Side-chain swaps in a minibinder against a Neisseria DUF4189 protein

The target is a DUF4189 domain-containing protein from Neisseria.

Target sequence: MPIPFLRARMKILPALFVSVLIPAAAASDTFGYLAFWENPDRPEVVTVTKTTQEDADELAAKVELDAFCRAQDAKLDAGGKVRTGCQNVTALRNSCAAAAWPGARGLLKHNNVVVAGNMKFAPVAEEALAKCRLKYGEDADCQIETVFCTSSSAYGGGQPKAD

Starting minibinder sequence: MSLKEEMEEAREAYPEYRELSEKISEIINDVALAGGPGSDEALEILKELREEVKKIKRILLKDFQEKVAEL

Folding the sequences together gives this model.
């Protein structure tokens, strides 16, 4: 569905604020996490890939990851011990990550997934595939599980629209 | 539709499919944990759905990369 007309009509701030030298509010640092959750008591269930919301500050990204891990970990069998299924956690700042896994070797697991990071969106998937093939060989049928960028604008091919 | 507009549309949709595939995996695990009558059939349907969403996700990523390379 095309949405070429969906434009945010921003309310123009009163001109009085323009008289102050406000530094352009350039994109603040954005943070995020990529993680993989598994139930260690039930290896037959699927691995859950988790990415956090784009455009988060450091606290918001960490709160989101911690809330997810706590909620999933509550599903683990009771045993009296503190355990987490969240594995292979990658912290991101102003960057993108891609995860690949060797599809010919079976299902994605926390211990077969390969993560690559890059400041830019465009190369990161191929970097993850290359890293996966280097680790597992060309016959591993490496596939992309996900790509995630901390900034929503990083997915764009051009500059974000200014308001 | 221009190439720039196509890229913008694909980028707007991609995060939604990424999040959807993550949620489907959570639901699969919830159904597997609960068990009961019909759970095996539900799991097969959910796993097929998850794979279809992942295919769409990969297509969106690939289409964008190909269009950027044309610039």

Every structure and every effect on binding described here is a computer prediction, not a measurement.

For this binder, A32Y is predicted to hinder binding severely. Ala32, on the binder's first helix, only grazes the target's Val45, and with tyrosine there the model finds no convincing way to dock the two proteins. A bulky ring probably does not fit this spot. The starting design remains the current lead.

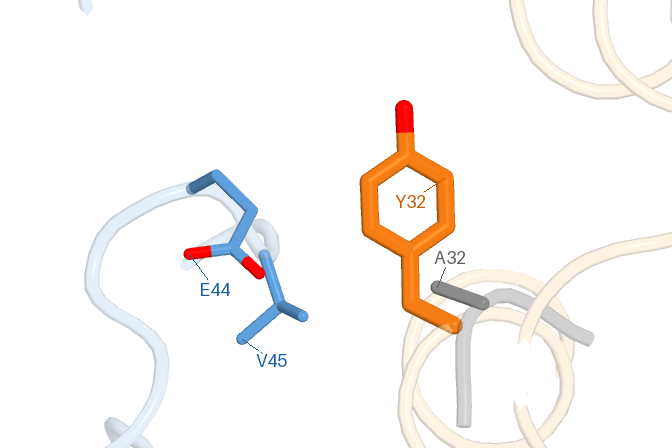
A32Y overlaid on the earlier pose, with the old side chain gray, the new one orange, and target residues Glu44 and Val45 blue. These views use one predicted model apiece and draw its polar contacts as dashes; the text counts only contacts that most of the models share.

The next variant carries K47Y, and the computed verdict is that it stabilizes binding. Lys47, on the binder's second helix, has no lasting partner, whereas tyrosine rests against the target's Val46 and hydrogen-bonds to its backbone. Binder Arg50 also reaches that valine, while other contacts come and go. The gain may come from the new contacts or from removing the lysine. This variant becomes the current lead.

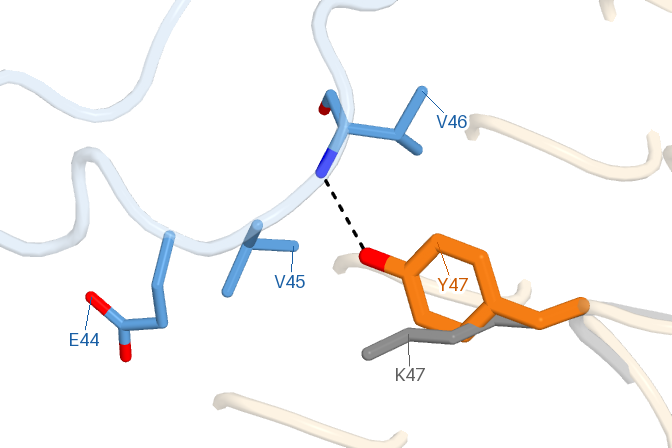
K47Y beside target residues Glu44, Val45 and Val46.

Between the current lead and the E26I variant, neither is predicted to be the better binder. Glu26 on the first helix lies against the target's Phe68, and isoleucine leans on target Val48 instead. Trading one nonpolar neighbor for another seems to be an even exchange, and the swap is not kept.

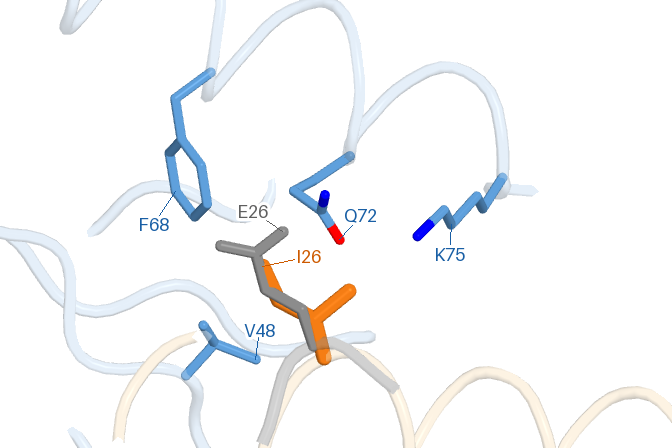
E26I with target residues Val48, Phe68, Gln72 and Lys75.

R18T is expected to hurt binding badly. From the first helix, Arg18 hydrogen-bonds to the target's Thr51 and Tyr155 and forms a salt bridge with its Glu54. Threonine is short and uncharged, so it presumably cannot span these partners, and no reliable complex emerges. Arg18 stays.

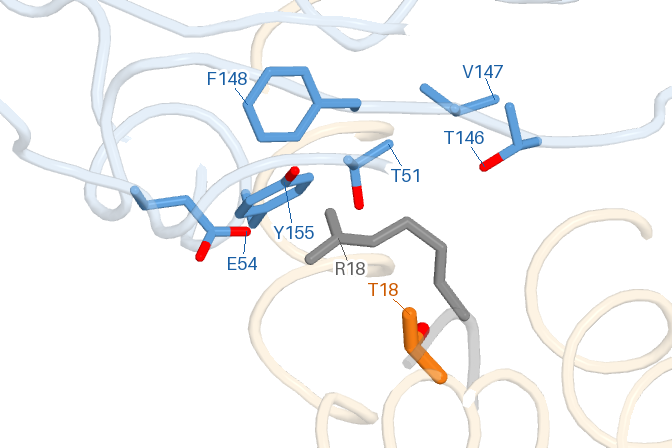
R18T overlaid on the earlier pose, near target residues Thr51, Glu54 and Tyr155.

With R50F and R58N together, the predicted effect on binding is strongly destabilizing. Both sit on the second helix, where Arg50 touches the target's Val46 and Arg58 hydrogen-bonds to its Gln143. The variant cannot be placed on the target with confidence, and neither swap can be blamed alone. Both are dropped.

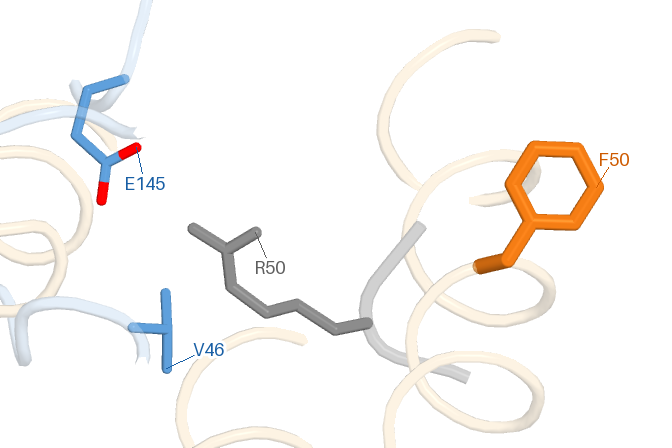
R50F overlaid on the earlier pose, near target residues Val46 and Glu145.

Set the current lead against a variant with E12H and Y47V, and neither comes out ahead in predicted binding. Glu12 on the first helix only brushes the target's Tyr155, and histidine finds no regular partner. Valine at binder position 47 gives up both the packing and the hydrogen bond with target Val46. Unless small gains elsewhere compensate, those tyrosine contacts seem dispensable. The current lead is unchanged.

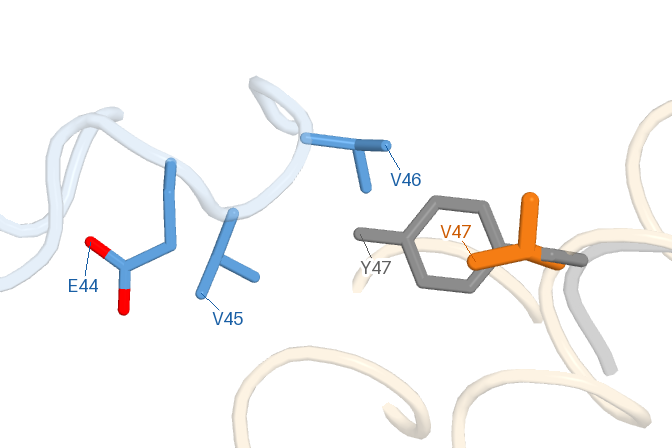
Y47V beside target residues Glu44, Val45 and Val46.

In this binder, L33I and F64L together are predicted to help binding. On the first helix, Leu33 rests on the target's Lys75, while isoleucine merely skims its Asn39. On the second, Phe64 covers target Phe121 and Ala122, while leucine touches Phe121 and Tyr155. Binder residues Met7, Tyr14 and Pro15 gain contacts too. Leucine may sit more comfortably against the two aromatic rings, but neither swap is tested alone. Both enter the current lead.

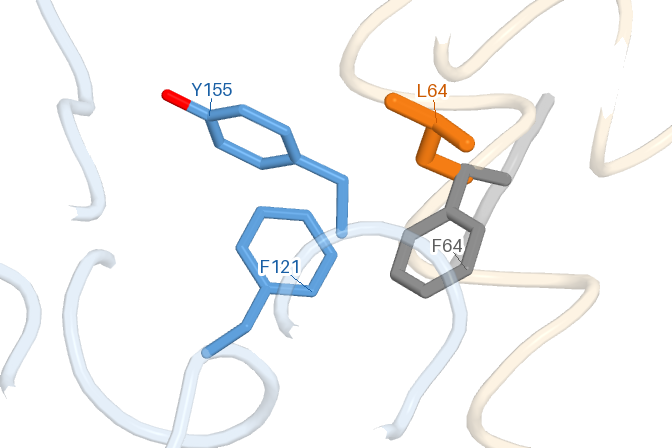
F64L with target residues Phe121 and Tyr155, the old binder overlaid on the new pose.

The swap in the next variant is E19D, and it is computed to be neutral for binding. Glu19 on the first helix sits near the target's Glu54, another negative charge. The shorter aspartate avoids that encounter and only just reaches target Thr51. The repulsion apparently costs little, and Glu19 is retained.

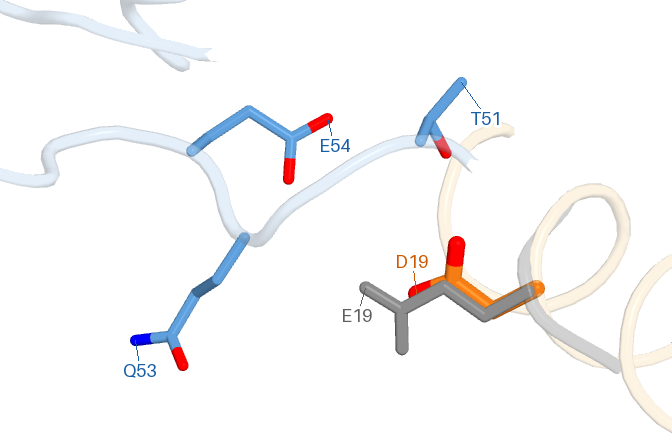
E19D with target residues Thr51, Gln53 and Glu54.

Of the current lead and the K57T variant, neither is expected to bind better. Lys57 on the second helix donates a hydrogen bond to the backbone of the target's Glu145, and threonine makes no persistent contact. Such a bond may be worth little because water can replace it. The swap is set aside.

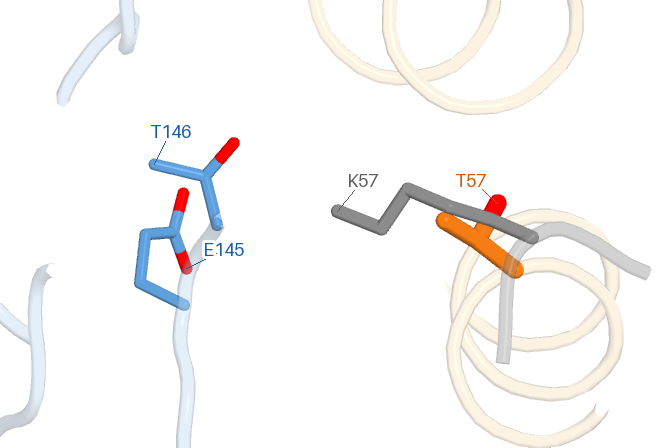
K57T with target residues Glu145 and Thr146.

Y14R is predicted to weaken binding greatly. Tyr14 on the first helix lies against the target's Val147 and Tyr155 and hydrogen-bonds to the Val147 backbone. Arginine keeps that bond, adds one to Tyr155 and forms a salt bridge with target Glu54. However, the packing on Val147 disappears, and binder neighbors Pro15 and Arg18 lose contacts. The new polar links may not repay the loss of the ring and the disturbance around it. Tyr14 stays.

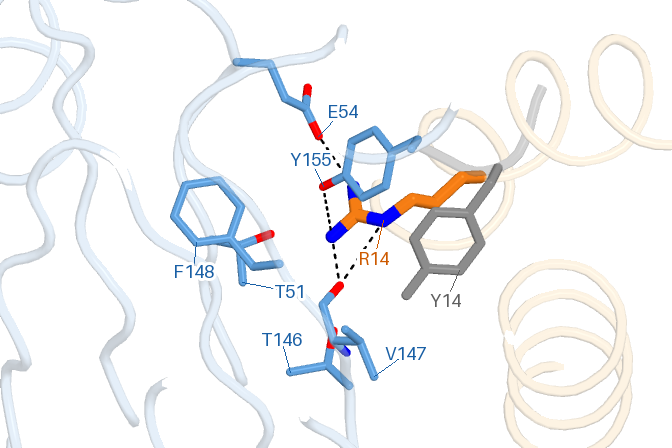
Y14R among target residues Thr51, Glu54, Val147 and Tyr155.

For the M7E variant, the modelled verdict is a large loss of binding stability. Met7, early in the first helix, touches the target's Gly156, and with glutamate there is no trustworthy docked structure. A charge may be unwelcome in place of a nonpolar side chain here, though one small contact hardly explains so large an effect. The swap is discarded.

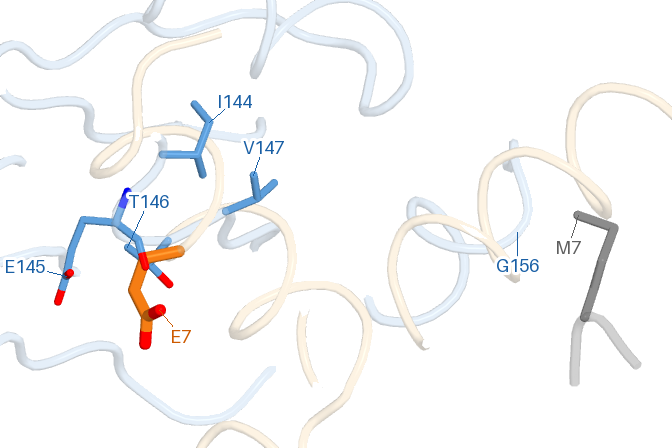
M7E overlaid on the earlier pose, with target residues Ile144 to Val147 and Gly156.

Comparing the current lead with the D30N variant, the prediction favors neither as a binder. Asp30 on the first helix forms a salt bridge with the target's Lys75. Asparagine still touches that lysine and hydrogen-bonds to target Gln72, which plausibly offsets the lost charge pairing. Asp30 is retained.

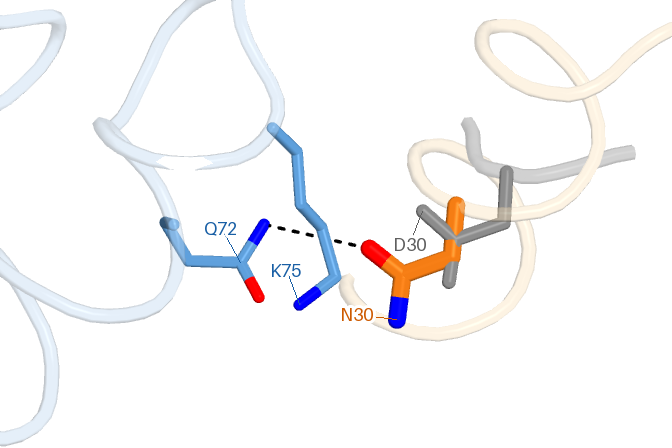
D30N with target residues Gln72 and Lys75.

For this binder, R18D is computed to hinder binding sharply. In the current lead, Arg18 holds the target's Thr51, Glu54 and Tyr155 and also lies against its Phe148. Aspartate yields no credible complex. Like threonine, it probably lacks the reach, and it would also bring a negative charge toward Glu54. The arginine stays again.

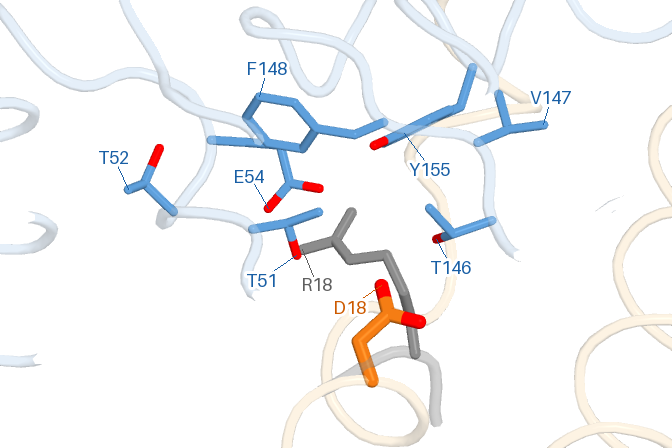
R18D overlaid on the earlier pose, near target residues Thr51, Glu54, Phe148 and Tyr155.

Next comes P15N, with a predicted stabilizing effect on binding. Pro15 on the first helix sits against the target's Glu54 and Tyr155, whereas asparagine hydrogen-bonds to Glu54. That glutamate's salt bridge passes from binder Arg18 to Arg11, and target Tyr155 loses binder Tyr14 but picks up Met7 and Val68. Proline cannot donate a backbone hydrogen bond, so replacing it may also relax the helix. This variant becomes the current lead.

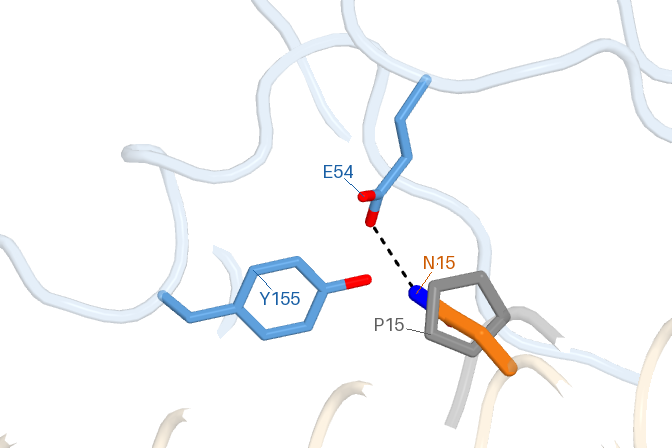
P15N with target residues Glu54 and Tyr155.

Between the current lead and the R50Y variant, predicted binding is about level. Arginine and tyrosine at this second-helix position both lie against the target's Val46. Since a ring is tolerated here, R58N may have been the trouble in the earlier pair, although both the ring and the surrounding design differ. Arg50 is kept.

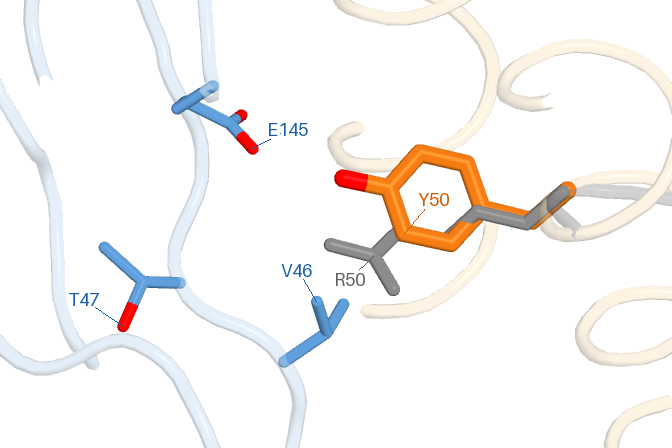
R50Y with target residues Val46, Thr47 and Glu145.

Together, S25I and I33K are expected to hinder binding. Both are on the first helix. Ser25 touches the target's Val48, and isoleucine adds its Val46. Ile33 is only loosely near target Asn39 and Lys75, while lysine rests on Lys75 and hydrogen-bonds to its backbone. Yet binder residues Ile28, Asn29 and Ala32, which lie between the swaps, lose their respective contacts with target Val46, Trp37 and Arg42. Either swap might be nudging this stretch out of place, and neither is kept.

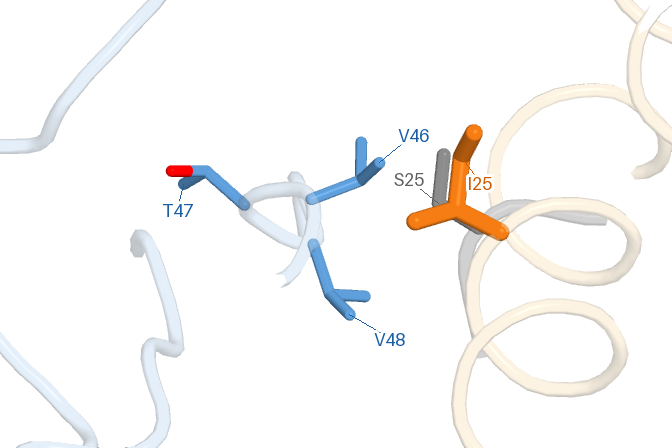
S25I with target residues Val46, Thr47 and Val48.

The N29E variant receives a computed verdict of neutral for binding. Asn29 on the first helix touches the target's Trp37 and hydrogen-bonds to the backbone of its Val46. Glutamate keeps only the tryptophan contact, suggesting that the bond is not essential. The current lead stands.

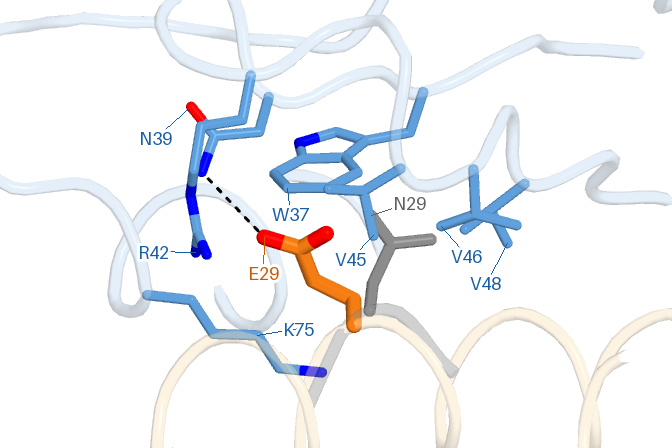
N29E among target residues Trp37, Arg42, Val46 and Val48.

Of the current lead and the A32D variant, neither is modelled as the stronger binder. Binder Ala32 now touches the target's Val45 and hydrogen-bonds through its own backbone to target Arg42. Aspartate keeps the valine contact and makes a salt bridge with the arginine instead, perhaps gaining no more than it pays to shed water. Ala32 stays.

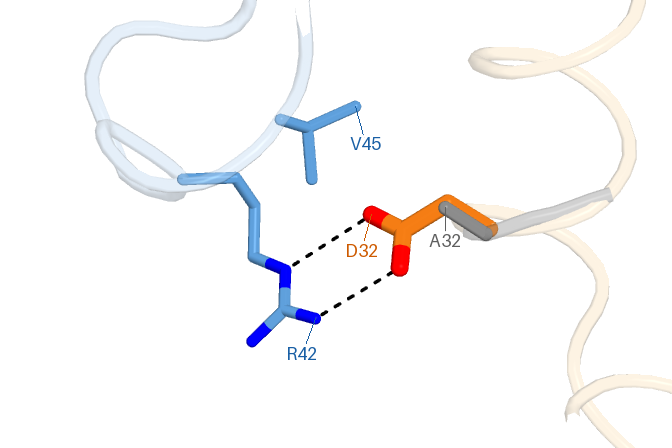
A32D with target residues Arg42 and Val45.

For this binder, N29S with A32N is predicted to be binding-neutral. Serine loses the hydrogen bond to the target's Val46 and only skirts its Trp37, while asparagine at position 32 preserves the contact with target Val45. Both positions seem to accept modest polar side chains. The pair is not carried forward.

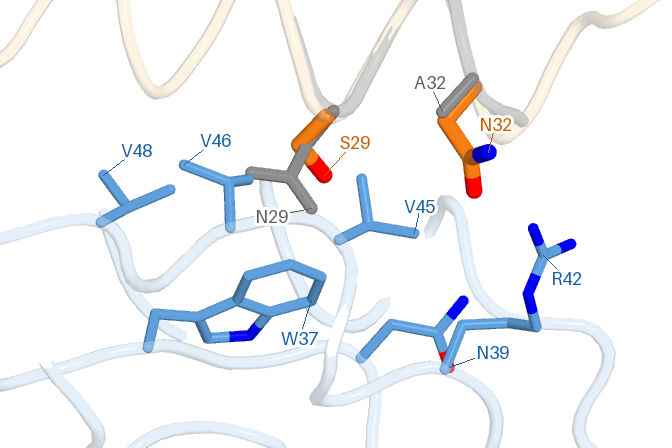
N29S and A32N with target residues Trp37, Arg42, Val45 and Val46.

The best design overall is the one reached with P15N, which also carries K47Y, L33I and F64L. It is predicted to bind far better than the starting design, and its interface is modelled with confidence.

Final sequence: MSLKEEMEEAREAYNEYRELSEKISEIINDVAIAGGPGSDEALEILYELREEVKKIKRILLKDLQEKVAEL

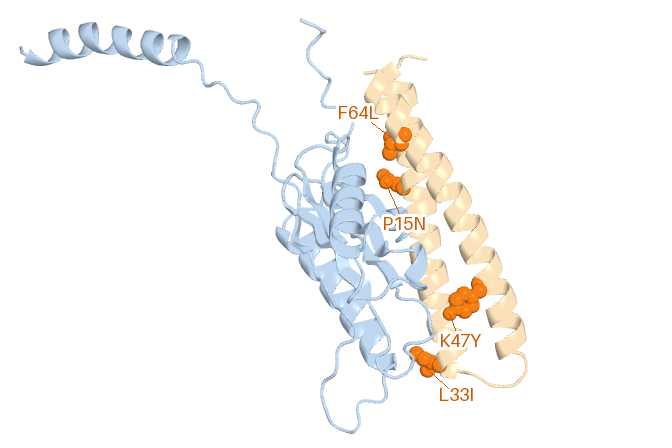
The final complex, with the target pale blue, the binder pale orange and the side chains that differ from the start as orange spheres.

The predictions favor a binder that holds the target surface around Thr51, Glu54, Val147 and Tyr155 with its first helix. That means a long, positive arginine at binder position 18, an aromatic tyrosine at 14, a nonpolar methionine at 7 and a hydrogen-bonding asparagine in preference to proline at 15. On the second helix, they favor leucine at 64 against the target's Phe121 and Tyr155, at least when paired with isoleucine at 33 on the first. They also prefer tyrosine to lysine at 47, beside target Val46, though valine may serve as well. Binder residues Arg11, Glu22, Ile28 and Leu61 contribute contacts too, but their importance is untested.

Binder positions 19, 26, 29, 30, 50 and 57 each accept at least one alternative with little predicted change, and position 32 tolerates small polar residues. The predictions argue against threonine or aspartate at 18, arginine at 14, glutamate at 7 and a large ring at 32, as well as the pairs R50F with R58N and S25I with I33K. They also warn against judging a swap by its own new contacts, since a side chain can gain partners while its neighbors lose theirs.